Student: An aspartate sits on a helix of our target, a DUF4176 domain-containing protein, putting a negative charge near hydrophobic strand residues. What suits such a surface?

The target sequence is MVMNKKIEQLLPIGTVVRIKGAKKRIMIHGIMIKIGDTNYDYAGVLYPEGLLGTESQIAFQAEDIDKIDFIGFIDAERQAFIAEQVIKQESEESNE

The starting nanobody is EVQLVESGGGLVQAGGSLRLSCAASGSDFALYEKRWYRQAPGKQRELVASISISGRTNYVDSVKGRFTISRDNAENTLYLQMNSLKPEDTAVYYCWDPRIGLGGTPYWGQGTQVTVSS

The two are predicted to dock like this:
């Protein structure tokens, strides 16, 4: 199992992206998502529709992104959260 | 709600080819990763191939170079082209959709049997 090692490069929630080969845009509302045995970089919803129901959420990887149309909000609180996730990942790798 | 129906399985001699299809219902087929899994008798279900929402593909090592996953978004159909088949490929093949259905699990098709005779 290979974990995503670029946590610092993850886009903030609220970011709106275009996916390679897709017509609709996605707004990111989650990062570092695990579904079953698969880790995904992002989860999001269709822009502008948003969350239409439990099945309208889309998980994807950074490699699926074609373009960024809007970068979500970044502040000290968000950066602290990311720093904690990096430390947590490094701690888990050291203990293994 | 998502419904998945596999077809194209059957009996084939080793070295032969089969093309599996998975007809999908529901909206937004193109927006979701798709996968083929297989389950041989007495074994756990295993991932065979995946195709991401952008078309990026991945395969388990045992099928690389022999199997090709693809999809036709206009027809809402997922495909698995299986070439150079081996007896070890004998299994029920399932398509998979990541959308969480009732009970919080992804959707599975009913499966299609592939039998490869030596």

Tutor: The structures here are modeled, so every effect on binding is a prediction, not a measurement. Each nanobody mutant is compared with the reference, the best design so far. Initially that is the starting sequence, which has no reliable placement on the target.

Student: Quick check on R56Y in CDR2: gain, loss, or wash?

Tutor: A predicted loss. An aromatic ring replaces a positive charge, but neither version docks convincingly, so contacts can't explain it.

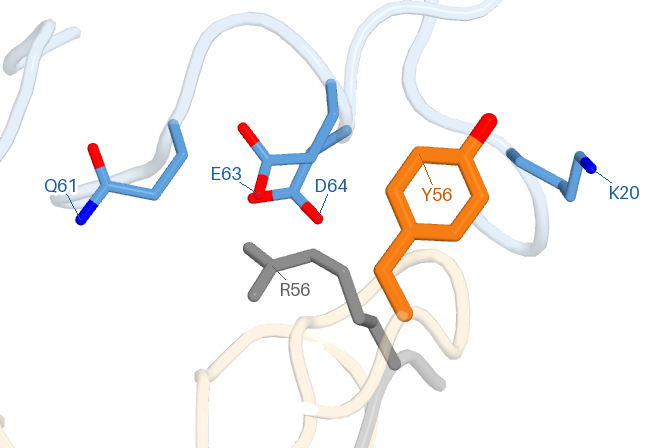
R56Y near target K20, Q61, E63 and D64, with the old side chain gray, the new one orange and target residues blue. Here and below, any dashes link polar atoms that lie close in one sampled model; the text goes by what most predictions agree on, which may be fewer bonds.

Student: Does L31T in CDR1, with Y107W in CDR3, weaken or strengthen the association?

Tutor: Weakens it, by prediction. The placement stays uncertain, and neither swap can be blamed alone.

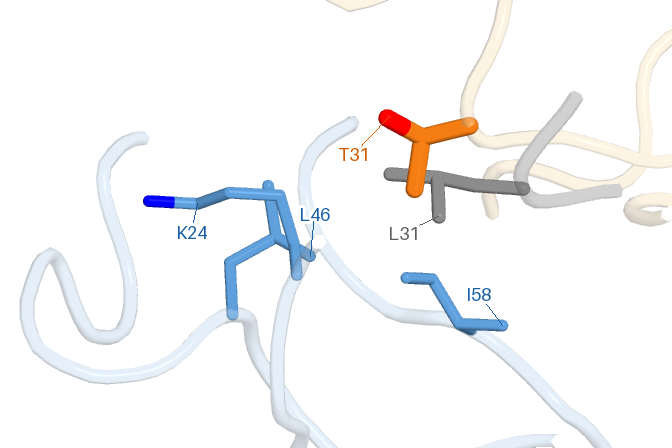
L31T beside target K24, L46 and I58.

Student: Would L31W improve our hit?

Tutor: Yes, a predicted improvement, and it becomes the reference. The binder now has a defined placement, with W31 against target A22, K24, I26, L46 and I58. The broad indole probably covers this mostly hydrophobic patch better than leucine can.

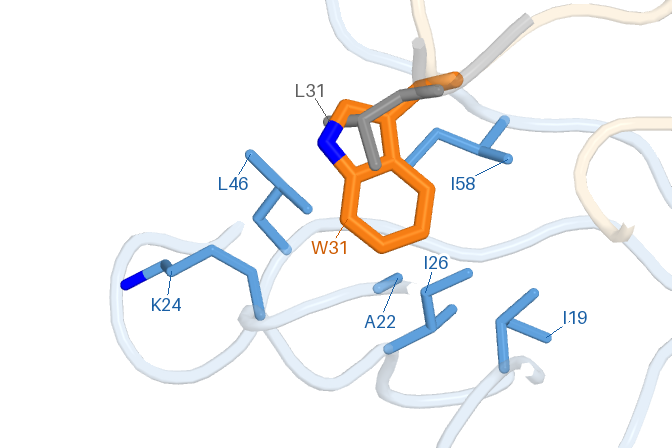
L31W among target I19, A22, K24, I26, L46 and I58.

Student: Is Y107P a gain, loss, or wash?

Tutor: A computed wash, so the reference stands. Tyrosine only grazes target E55, and proline makes no lasting contact. Elsewhere, binder P98 takes over from I100 against target I35, and binder Y32 stops resting on target Q57.

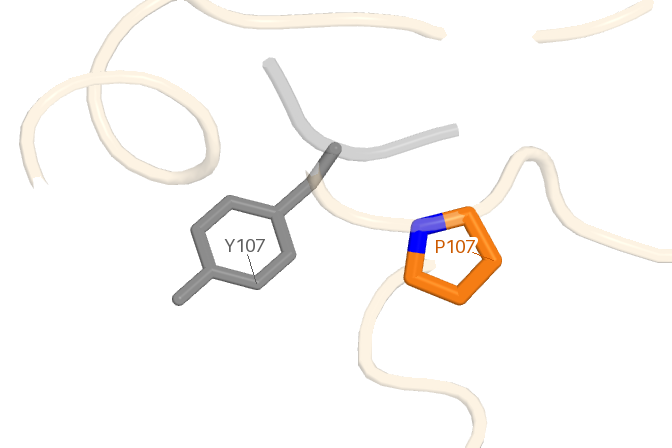
Y107P, with the old binder laid onto the new pose.

Student: Does R56F, with I100W in CDR3, weaken or strengthen binding?

Tutor: Weakens it in the model. Binder R56 lies against target E63 and forms a salt bridge with D64, while binder I100 touches target I35. The mutant's placement is uncertain. Lost charge or added bulk could be responsible.

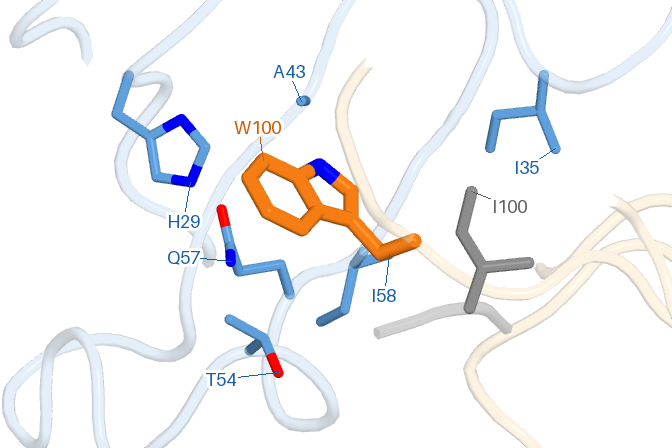
I100W near target I35, Q57 and I58.

Student: Would I53T in CDR2, with P106G in CDR3, improve on the reference?

Tutor: No, a large predicted setback, with no dependable docking. Binder I53 nestles against target I19, F60 and D64, whereas P106 has no stable contact. Threonine may be too polar there, or glycine may loosen CDR3.

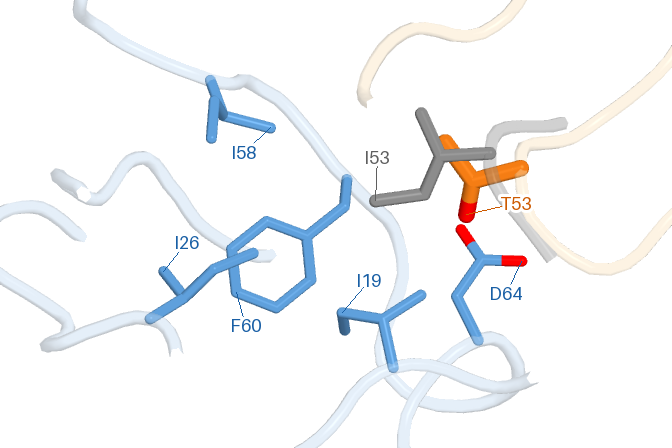
I53T beside target I19, F60 and D64.

Student: Quick check on P98R with L102Y, both in CDR3: gain, loss, or wash?

Tutor: A large predicted gain, and both swaps are kept. Proline only skims target I35 and Y40. Arginine lies against I35 and hydrogen-bonds to its backbone and to Y40. Binder Y102 brushes target T54, where leucine has no lasting contact. Binder R56 also gains target Q61, and I100 gains target Q57 and I58, while binder Y32 loses its packing and backbone hydrogen bond with Q57. Arginine's reach plausibly helps, but the swaps aren't separated.

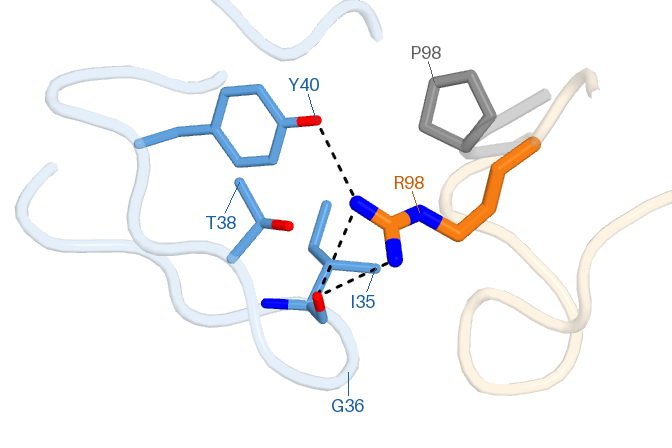
P98R with target I35, G36, T38 and Y40.

Student: Does Y32H in CDR1 weaken or strengthen the association?

Tutor: Strengthens it, by prediction, so H32 joins the reference. Tyrosine hydrogen-bonds to the backbone of target E55, while the smaller histidine just grazes E55 and Q57. Those contacts don't explain the gain.

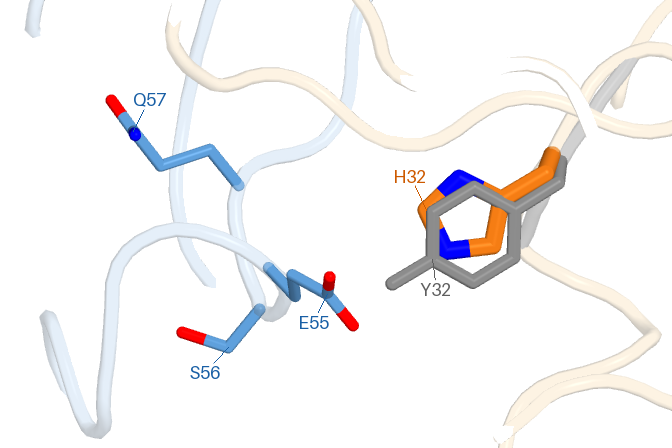
Y32H beside target E55, S56 and Q57.

Student: Would I53P improve our hit?

Tutor: No, a large computed setback. Isoleucine's fit against target I19, F60 and D64 gives way to an uncertain placement. Proline is shorter and constrains the backbone, so it may both underfill the patch and distort CDR2.

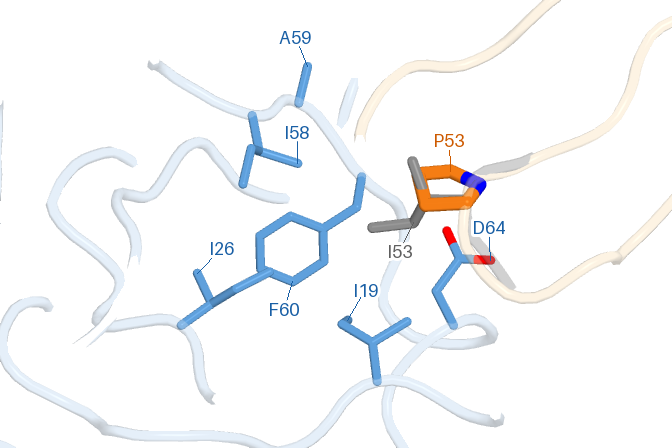
I53P among target I19, I26, F60 and D64.

Student: K34M in CDR1 with Y107L: gain, loss, or wash?

Tutor: A predicted gain, and both carry forward. Binder position 34 has no persistent target contact either way. Leucine gives up the hydrogen bond Y107 now makes to target E55, while binder R98 gains packing against target Y40. The benefit may be indirect, and neither swap can claim it alone.

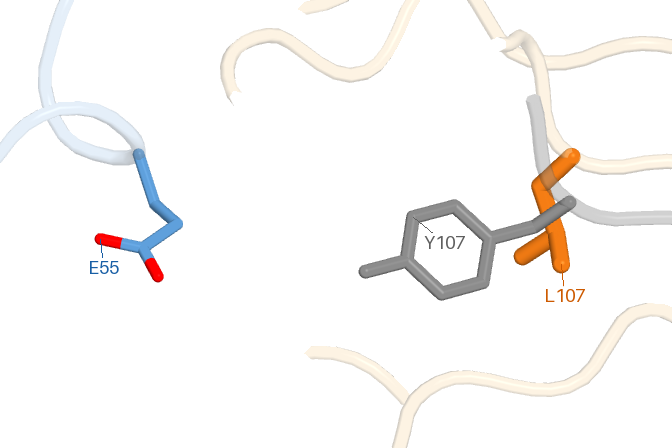
Y107L near target E55.

Student: Does I100V with Y102N weaken or strengthen binding?

Tutor: Neither, in the model, so the reference is unchanged. Valine keeps isoleucine's contacts with target I35, Q57, I58 and A59, suggesting a smaller branched side chain fits. Asparagine hydrogen-bonds to target E55, where Y102 now has no stable contact, yet the pair brings no net benefit.

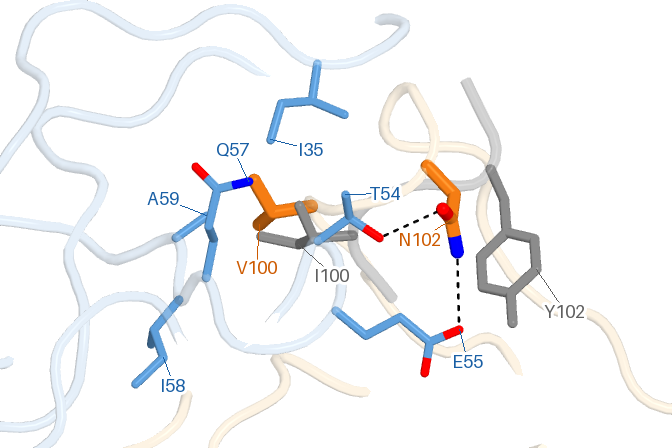
I100V and Y102N near target I35, E55, Q57, I58 and A59.

Student: Would S52E with S54T, both in CDR2, improve on the reference?

Tutor: No, a large predicted setback. Both serines hydrogen-bond to target D64, and S54 also sits against it and target K20. The mutant has no trustworthy placement. Glutamate may repel the aspartate, and threonine's methyl may crowd it.

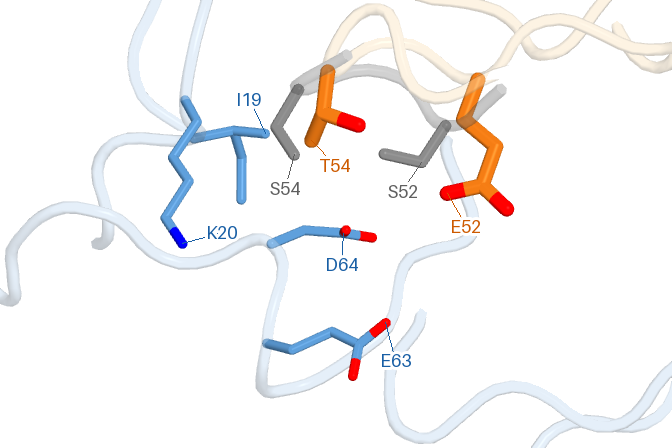
S52E and S54T beside target I19, K20, E63 and D64.

Student: Quick check on S54R alone: gain, loss, or wash?

Tutor: A large computed loss, and docking becomes uncertain. Arginine might seem a natural partner for target D64, but it probably can't fit where serine hydrogen-bonds at close range, and target K20 may repel it.

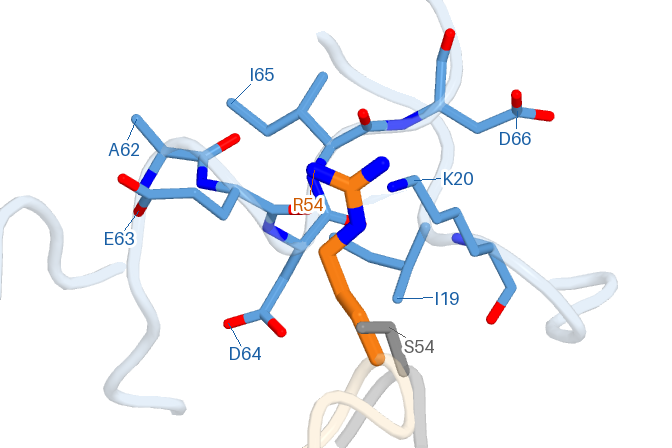
S54R laid onto the earlier design's pose, near target K20, E63, D64 and D66.

Student: Does R35S in CDR1 weaken or strengthen the association?

Tutor: Weakens it greatly, by prediction. Arginine hydrogen-bonds to target T38, which serine seems too short to reach. Binder R98 picks up a bond to T38 and binder E33 settles against target Y40, apparently without compensating.

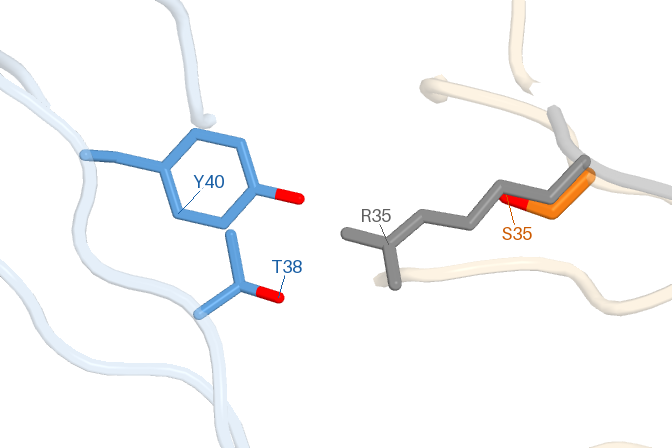
R35S with target T38 and Y40.

Student: Would E33T in CDR1 improve our hit?

Tutor: No, a large predicted setback. Glutamate hydrogen-bonds to target Y40, which threonine hardly reaches. Binder R98 also loses its packing on Y40, though it gains a salt bridge with target D37. The long carboxylate side chain probably suits the tyrosine's hydroxyl.

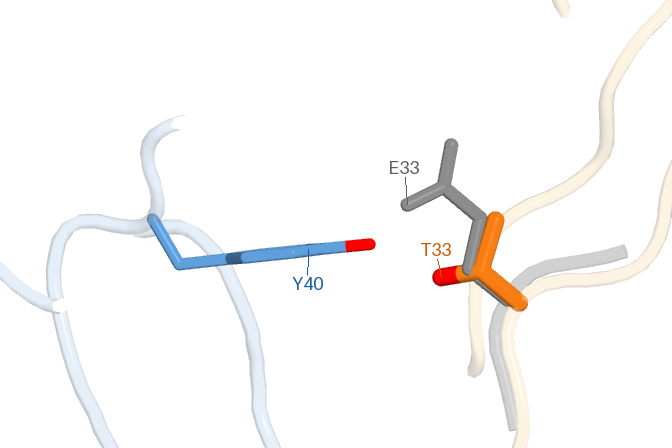
E33T beside target Y40.

Student: S54D with I100T: gain, loss, or wash?

Tutor: A large modeled loss, leaving no clear placement. Aspartate would put a negative charge where serine bonds to target D64, and threonine a hydroxyl where isoleucine meets target I35, Q57, I58 and A59. Either could hurt.

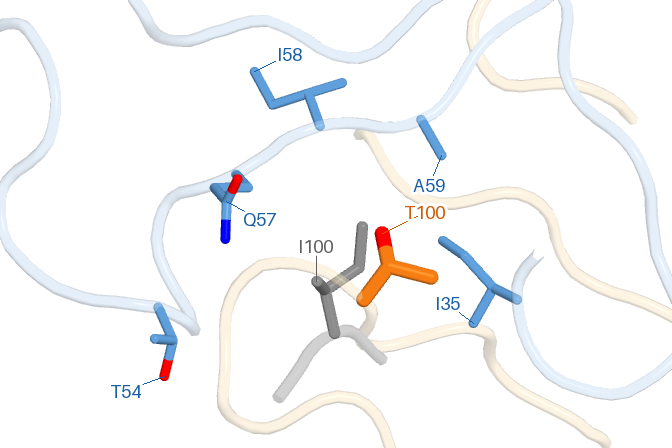
I100T laid onto the earlier design's pose, near target I35, Q57, I58 and A59.

Student: Does E33A weaken or strengthen binding?

Tutor: Weakens it sharply in the prediction, and the docking is unreliable. Alanine's side chain cannot hydrogen-bond to target Y40. Together with E33T, this suggests the position needs both reach and an acceptor.

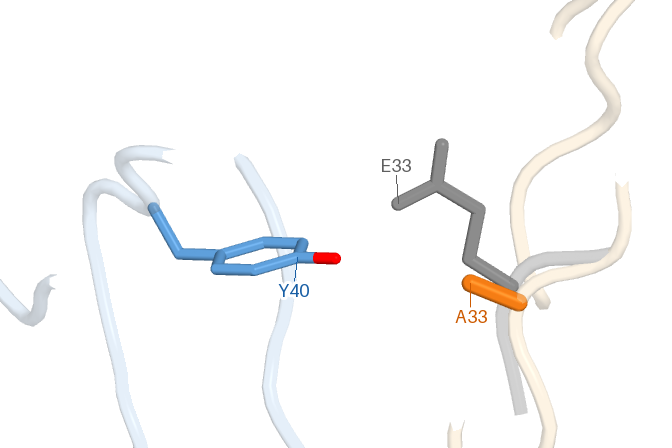
E33A laid onto the earlier design's pose, beside target Y40.

Student: Which design comes out best, and what does this target want?

Tutor: The best carries L31W, Y32H, K34M, P98R, L102Y and Y107L. It is predicted to bind far better than the start, with a confidently modeled interface.

Its sequence is EVQLVESGGGLVQAGGSLRLSCAASGSDFAWHEMRWYRQAPGKQRELVASISISGRTNYVDSVKGRFTISRDNAENTLYLQMNSLKPEDTAVYYCWDRRIGYGGTPLWGQGTQVTVSS

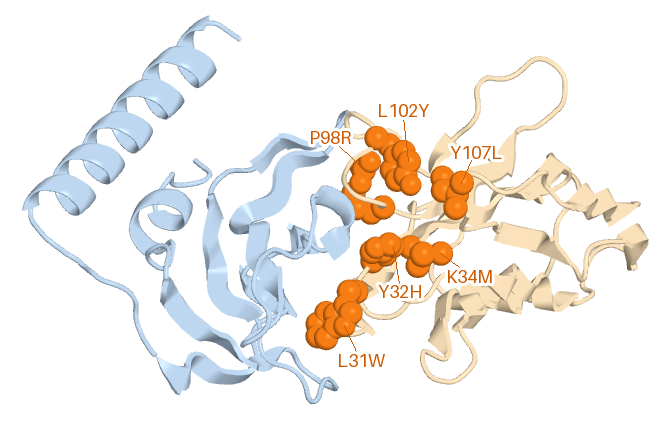
The final complex, with the target pale blue, the binder pale orange and side chains that differ from the start as orange spheres.

Tutor: The predictions favor hydrophobic anchors on the binder: a broad aromatic at 31 against target I26, L46 and I58, isoleucine at 53 against target I19 and F60, and a branched aliphatic at 100 against target I35 and I58.

Around target D64, they favor small hydroxyls at binder 52 and 54 and a positive charge at 56. Long polar side chains serve the remaining contacts, with binder E33 reaching target Y40, R35 reaching target T38, and R98 reaching the backbone of target I35. Binder 102 and 107 appear more forgiving.

They argue against shortening binder 33 or 35, proline at 53, and arginine at 54. Less certainly, since the evidence comes from paired swaps, they disfavor acids facing target D64, polar residues at the hydrophobic anchors, and extra bulk at binder 100.